# Side-chain swaps in a minibinder against a type III secretion chaperone

The target is a type III secretion system chaperone from Hydrogenophaga, possibly one domain of the full protein.

Target sequence: MVSIPMHALNDASDARRLITQAGQRLAQITGITEVDDGSWCIDFDGGDGFAAEWSPGGSRLVLTADLGLPTPEGELSALNLALSYNALWREIGDLRIARDGDEGELMLIGELGPEDSEPETFNAALLHFVALRRWWADAIARAASANPAPPAPPGVMFERI

Starting binder sequence: MEFTKANFREFKQIVRQGLEENGIPISSDRRELKQIFRAAVARNAAQGNPVAEAAQDERVFRQLFRITLRKFIDEAR

Here is the predicted structure of the unmutated complex.
């Protein structure tokens, strides 16, 4: 049987290749730094960015971004919104929001695996993740506000004003 | 500024020294750890350390804090 060459995301070397080509292709990426073997800081325009780390035990590239600390007044609303988002596993897949410790900042977590190994798919996932980071950081900052609710998170089809 | 592996090693040394000077274990409350990291970075930046200066950018600091904390916890196992 002749194997067709395929893109791969099975180890840190694969992740490095995909991250490198993303930096070369996406004008929105303004910097990529591998700070340690299998750990990257990825910078986007507008002062945005996130961390990527290869998880050898899970065979996944894990993306993490800080979303900020909700105000005391908005904390319950922010946490409820985040938990409601996590319940949408059918729509959001491996994306989730967590709290970094008991009273820590909220964080967005994503995972990429072999299903994301095609470069255009991988690159779209990075763009989606940074867009989600922007949306959630804004939503958390506004949680106690009298302002109208922000638009639905990117990639969620049921949001209503 | 981009962080190389050598820059990250220096960042880790700066913040580890901050923990040691305060007698704070890595198992401490994350808010306290973050405050100590910030103070260590600020002190070294005031002394002209270019790695610390770069790490004062809030986005850079938050990314490095998370990566560094995970590495320190892994080392403590």
């Amino acid at each position: 049987m002749v194997s067709i060459p395929m893109h791969a995301l099975n180890d840190a070397s694969d992740a490095r290749r995909l991250i490198t080509q993303a930096g070369q292709r996406l004008a929105q990426i303004t910097g990529i730094t591998e700070v340690d073997d299998g750990s990257w800081c990825i910078d986007f325009d507008g002062g945005d960015g996130f961390a990527a780390e290869w998880s050898p035990g899970g065979s996944r590239l894990v993306l993490t971004a800080d979303l900020g600390l909700p105000t005391p007044e908005g904390e319950l609303s922010a946490l409820n919104l985040a938990l409601s988002y996590n319940a949408l596993w059918r729509e959001i897949g491996d994306l989730r929001i967590a709290r970094d410790g008991d009273e820590g900042e909220l964080m967005l977590i994503g995972e990429l695996g072999p299903e994301d190994s095609e470069p255009e798919t991988f690159n779209a996932a990075l763009l989606h993740f940074v867009a989600l980071r922007r949306w959630w950081a804004d939503a958390i900052a506004r949680a106690a506000s009298a302002n109208p609710a922000p638009p639905a998170p990117p990639g969620v089809m049921f949001e209503r004003i | 500024m981009e962080f190389t592996k050598a820059n990250f090693r220096e960042f880790k040394q700066i913040v580890r020294q901050g923990l040691e000077e305060n007698g704070i274990p890595i198992s401490s409350d994350r808010r306290e750890l973050k405050q100590i990291f910030r103070a260590a970075v600020a002190r070294n930046a005031a002394q002209g350390n270019p790695v610390a200066e770069a790490a004062q950018d809030e986005r850079v600091f938050r990314q490095l804090f998370r990566i560094t904390l995970r590495k320190f916890i892994d080392e403590a196992r």

All structures and binding effects described here come from computation, not from measurement.

## Design 1: R30Q

Arg30, in the binder's second helix, lies against the target's loop residue Asp100 and forms a salt bridge with it. Swapping it for glutamine is predicted to be harmless. Gln30 keeps the packing without the charge pair, which suggests that this salt bridge is dispensable. With no gain, the starting design remains the parent, the best so far and the basis for the next swap.

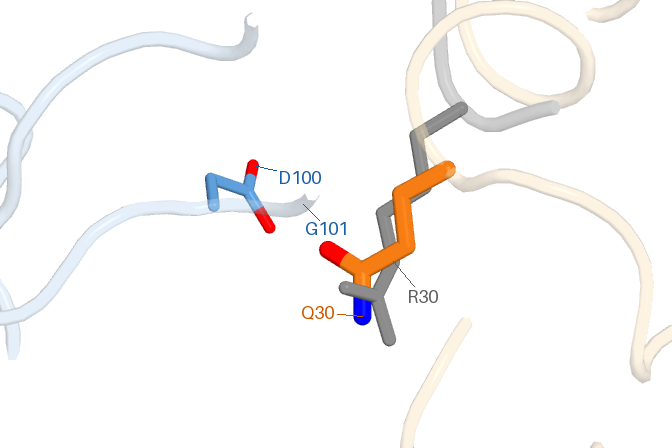
R30Q beside target Asp100 and Gly101, with the old side chain in gray, the new one in orange and target residues in blue. In every panel, a dashed line is a polar contact in that particular model; the text counts only contacts that most of the models share.

## Design 2: L64F and K71F

Both positions are in the binder's fourth helix. Leu64 only grazes target Val35, while Lys71 packs and pairs with target Asp36 and hydrogen-bonds to Ser39. Predicted affinity falls, and the model no longer places the binder with confidence. Phenylalanine can make neither of Lys71's polar bonds, a plausible cause, though extra bulk at 64 could also contribute. Both swaps are dropped.

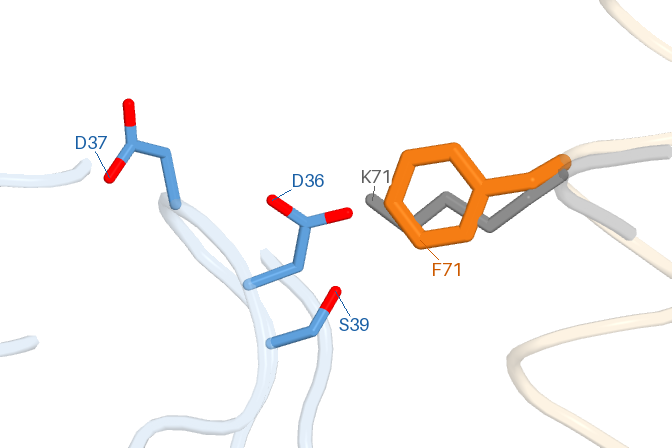
K71F with target Asp36, Asp37 and Ser39.

## Design 3: K5R and R70W

Lys5, in the binder's first helix, forms a salt bridge with target Asp37, and Arg70, in the fourth, packs and pairs with target Glu53. The double swap is computed to be unfavorable and is discarded. No reliable bound arrangement emerges. Arg5 retains its charge whereas Trp70 puts a large neutral ring opposite a carboxylate, so I suspect the latter, but the two are not tested apart.

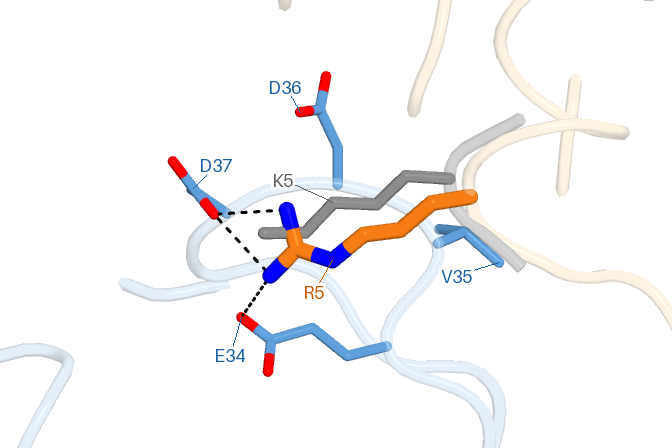
K5R with target Glu34, Val35, Asp36 and Asp37.

## Design 4: E2D

Glu2, in the binder's N-terminal loop, just brushes target Thr33. Shortening it to aspartate leaves predicted affinity about level, and the parent stands. Asp2 makes the same glancing contact, so there is probably little here to gain or lose.

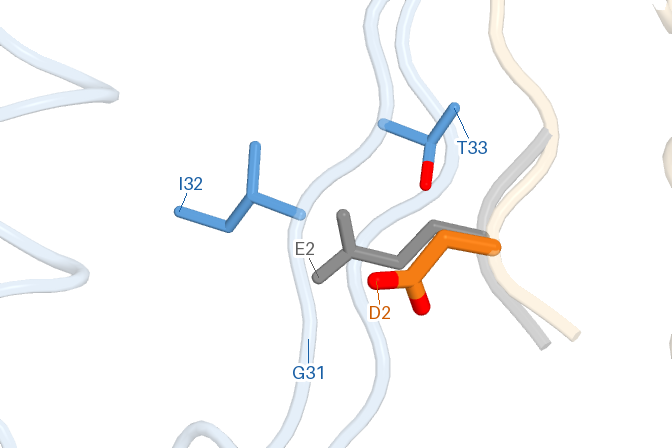
E2D near target Gly31, Ile32 and Thr33.

## Design 5: T4N and I67S

The binder's loop residue Thr4 skims target Thr33, Glu34 and Val35. Ile67, in the fourth helix, rests on Val35, Ser39 and Ala51 of the target's strands. This design is inferior by the score and is set aside. Its position on the target becomes uncertain. A small, polar serine would leave the mostly nonpolar patch under Ile67 poorly covered, although Asn4 may share the blame.

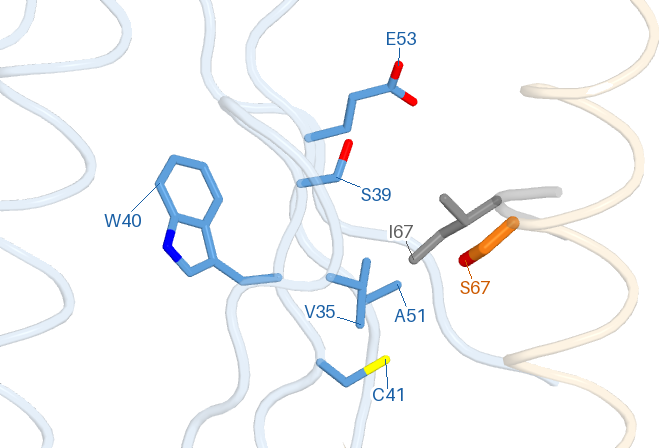
I67S over target Val35, Ser39, Ala51 and their neighbors.

## Design 6: R59K

From the binder's fourth helix, Arg59 forms a salt bridge with target Asp43 and a hydrogen bond to the backbone of Gly47. Lysine is computed to be neutral here, so the parent is unchanged. Lys59 keeps the backbone bond but gives up Asp43, and binder Arg70 stops packing on target Glu53. The salt bridge from position 59 appears to be optional.

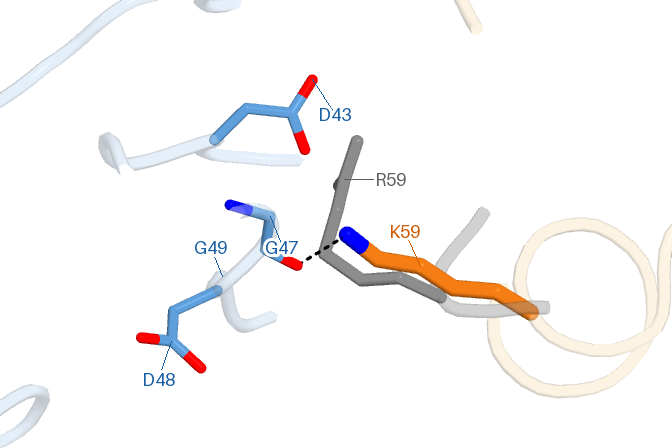
R59K with target Asp43, Gly47, Asp48 and Gly49.

## Design 7: Q63E

Gln63, in the binder's fourth helix, packs on the target's strand residues Cys41 and Phe50. Predicted affinity hardly moves with glutamate, and the swap is not kept. Glu63 preserves the packing and adds a hydrogen bond to the Phe50 backbone, but brings a negative charge close to target Asp43. Binder Arg66 also loses its packing on target Met107. The gains and losses may roughly cancel.

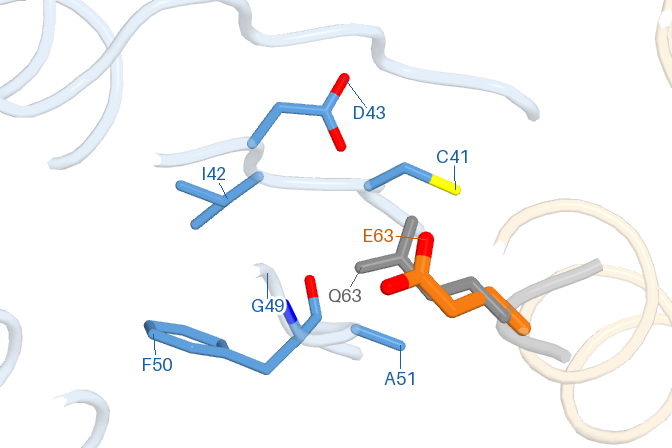
Q63E with target Cys41, Asp43, Phe50 and Ala51.

## Design 8: T68A

Thr68 belongs to the binder's fourth helix and has no consistent contact with the target. Alanine is predicted to be helpful, and this design becomes the parent. Ala68 makes no steady contact either. Elsewhere, binder Lys5 now packs on target Val35, while binder Asp29 comes near the like-charged target Asp102. These contacts do not clearly explain the gain. Alanine favors helices more than threonine does, so it may steady the helix that faces the target.

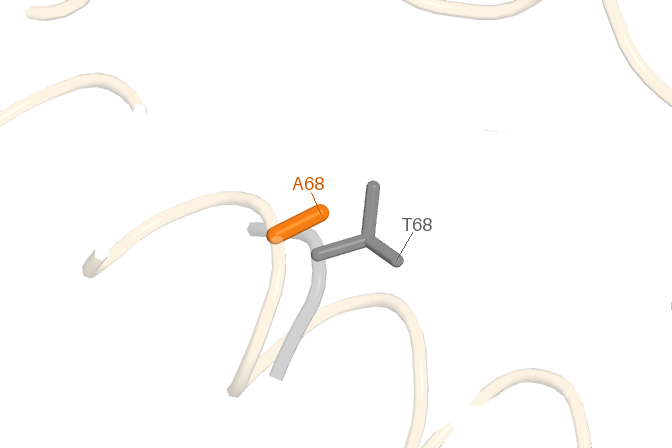
T68A, with no target residue close enough to be drawn.

## Design 9: R59K and D74E

In this parent, binder Arg59 pairs with target Asp43, and Asp74, near the end of the same helix, has no lasting target contact. Predicted affinity rises, and both swaps are carried forward. Lys59 hydrogen-bonds to the target's Gly47 backbone, while Glu74 stays clear of the interface. Binder Arg66 gains packing on target Asp100 and a salt bridge to Glu105, as binder Arg38 loses Glu105 and Lys5 leaves Val35. Glutamate's greater helix preference could matter, but R59K was neutral alone on a different parent, and neither swap can be credited separately.

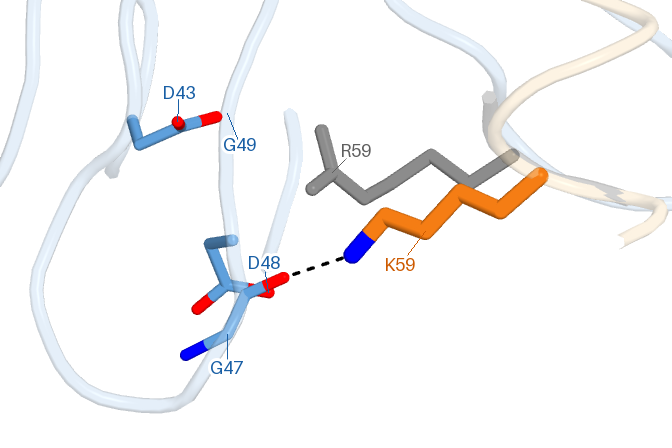
R59K with target Asp43, Gly47, Asp48 and Gly49.

## Design 10: R30K and R62N

Binder Arg30 packs and pairs with target Asp100. Arg62, in the fourth helix, does the same with both Asp66 and Glu105 of the target. Together the swaps are predicted to be harmful, and neither is retained. Lys30 reproduces the old contacts, but Asn62 manages only a hydrogen bond to Asp66. Binder Arg66 also loses its bridge to Glu105, though Ile67 picks up packing on target Ser39. Since position 30 tolerated even glutamine, the likelier cause is the loss of reach and charge at 62.

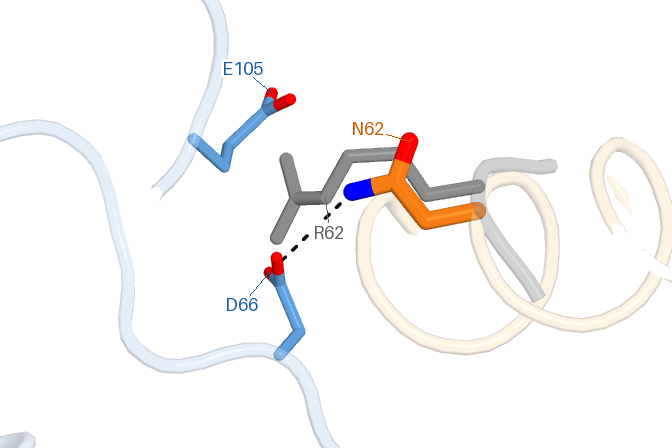
R62N with target Asp66 and Glu105.

## Design 11: Q63R

Binder Gln63 now packs only on target Cys41. With arginine in its place, the design is superior by the score and takes over as parent. Arg63 packs on Cys41 and Ala51 and forms a salt bridge with target Asp43, the partner that position 59 gave up. A long side chain with a positive tip seems well suited to crossing the strands to that carboxylate, something neither glutamine nor glutamate offers. Elsewhere, binder Glu74 meets target Pro56, binder Glu58 moves away from the like-charged Glu105, and Arg66 stops packing on Asp100.

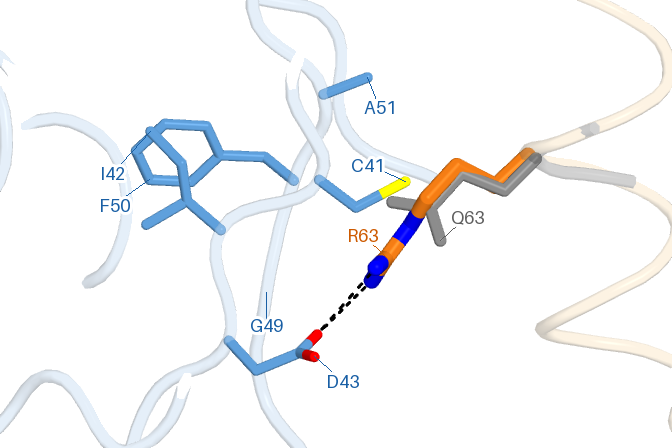
Q63R with target Cys41, Asp43, Phe50 and Ala51.

## Design 12: K5H and K34R

Binder Lys5 packs on target Glu34 and Asp36 and pairs with Asp37. Binder Lys34, in the second helix, packs on target Asp100, hydrogen-bonds to its backbone and bridges to both Asp100 and Glu105. Predicted affinity drops, so the parent stays. His5 packs on Val35 and Asp36 without a salt bridge, while Arg34 keeps its polar bonds to Asp100 but loses the packing and Glu105. Binder Glu58 also drifts back toward Glu105. Added packing by binder Arg62 and Arg66 apparently does not compensate, and this design cannot tell us which swap costs more.

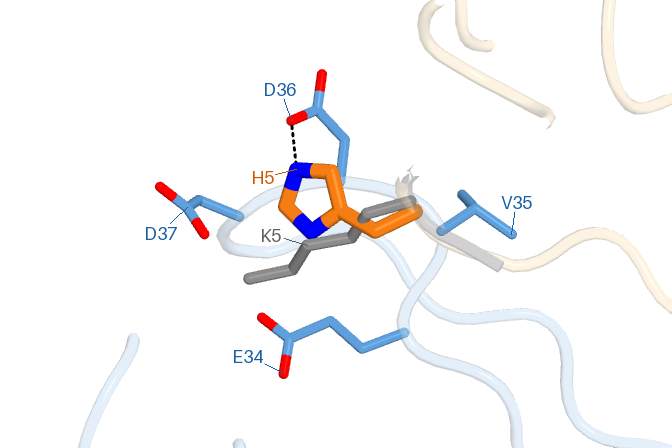
K5H with target Glu34, Val35, Asp36 and Asp37.

## Design 13: K59Y

Binder Lys59 donates a hydrogen bond to the backbone of target Gly47. Tyrosine is computed to be strongly unfavorable and is rejected. Tyr59 hardly reaches Gly47, binder Arg63 comes off target Ala51, and binder Arg66 loses its bridge to Glu105. Arginine and lysine both serve here, so I infer that the site prefers a flexible, positive side chain and that a rigid ring unsettles neighboring contacts.

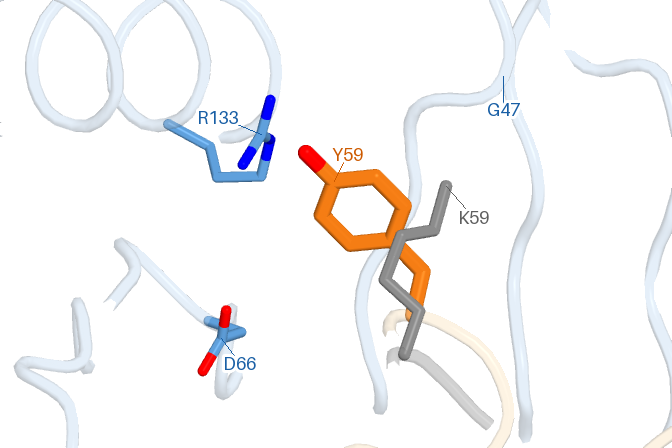
K59Y with target Gly47, Asp66 and Arg133.

## Design 14: V15L and I36T

Val15 is in the binder's first helix and Ile36 in its second, and neither touches the target consistently. The pair is computed to be favorable, making this the new parent. Leu15 and Thr36 also stay off the interface. Binder Arg62 gains packing on target Asp66, and binder Arg66 on Asp100. Binder Asp29 moves away from target Asp102, and Glu74 leaves Pro56. The swaps may adjust how the helices sit together, but the effect is indirect and cannot be assigned to either one.

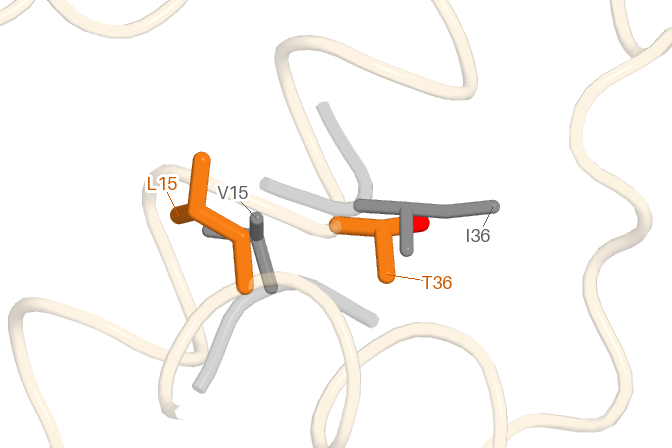
V15L and I36T, with no target residue close enough to be drawn.

## Design 15: K5H and K34R

These swaps return on the new parent, where binder Lys5 still packs on target Glu34 and Asp36 and pairs with Asp37. Binder Lys34 bonds to the Asp100 backbone and bridges to Asp100 and Glu105. Again the combination is inferior by the score and is dropped. His5 packs and hydrogen-bonds with Asp36, and Arg34 holds Asp100 but misses Glu105. Each swap gives up a salt bridge, and either loss could matter.

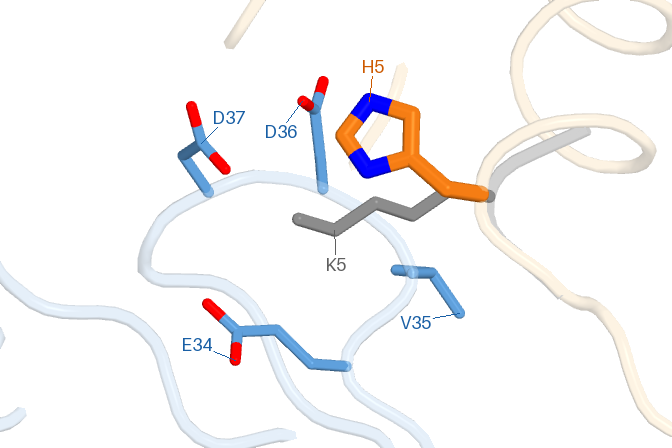
K5H with target Glu34, Val35, Asp36 and Asp37.

## Design 16: F8R

Phe8, in the binder's first helix, lies on target Val35 and Asp36. Predicted affinity falls sharply with arginine, and the parent is kept. The model finds no dependable docking for this design. Although the surroundings are acidic, a charged side chain probably cannot replace the ring's nonpolar cover over Val35.

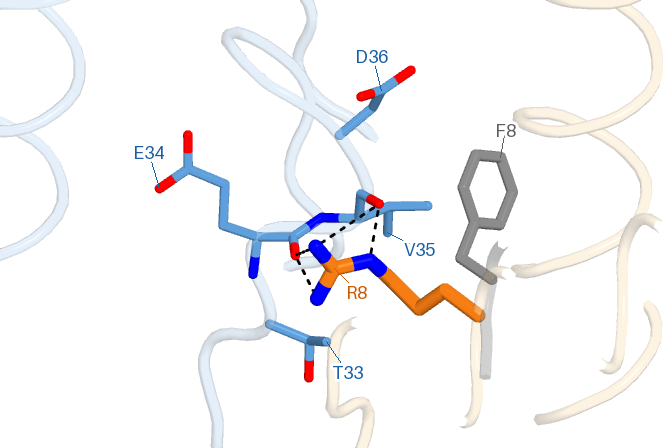
F8R with target Thr33, Glu34, Val35 and Asp36.

## Design 17: K5H

Here binder Lys5, which packs on target Glu34 and Asp36 and pairs with Asp37, is changed alone. The swap is predicted to be harmless but brings no gain, so it is not adopted. His5 packs along Glu34, Val35 and Asp36 and hydrogen-bonds to both the side chain and backbone of Asp37, apparently making up for the salt bridge. This points to K34R, alone or in combination with histidine, as the liability in designs 12 and 15.

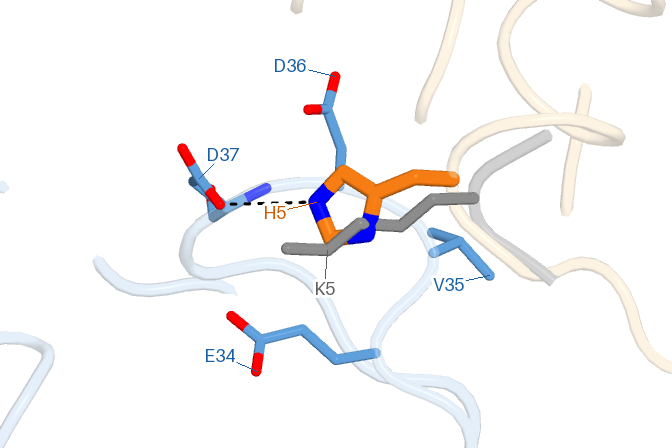
K5H with target Glu34, Val35, Asp36 and Asp37.

## The final design

The best overall is design 14, which carries V15L, I36T, R59K, Q63R, T68A and D74E. It is predicted to bind far better than the starting design, with a confidently modelled interface.

Final binder sequence: MEFTKANFREFKQILRQGLEENGIPISSDRRELKQTFRAAVARNAAQGNPVAEAAQDEKVFRRLFRIALRKFIEEAR

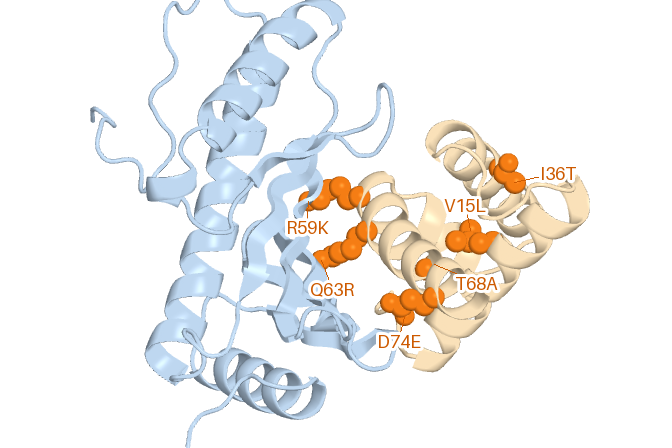
The final complex, with the target in pale blue, the binder in pale orange and side chains that differ from the start as orange spheres.

## What this target wants from a binder

The predictions favor long, positive side chains laid across the target's acidic strands and loops. The binder's fourth helix carries most of them: Arg62 pairs with target Asp66, Arg63 with Asp43, Arg66 with Asp66, Asp100 and Glu105, and Arg70 with Glu53, while Lys71 hydrogen-bonds to Ser39 and the Asp37 backbone. From the second helix, lysine at 34 appears preferable to arginine because it reaches both Asp100 and Glu105. Binder Arg31 and Lys12 add untested salt bridges to target Glu103 and Asp36.

Charge alone does not seem sufficient. The models favor nonpolar cover over target Val35 and Ala51, supplied by binder Phe8 and Ile67, and a flexible lysine or arginine at 59, even though Lys59 has no firm contact in the final model. Binder positions 2, 5 and 30 tolerate some change, and swaps away from the interface, such as T68A, can raise predicted affinity.

The clearest things to avoid are arginine at 8 and tyrosine at 59. With less certainty, because they come from paired swaps, the predictions also disfavor short polar residues at 62 and 67 and aromatic rings at 70 and 71.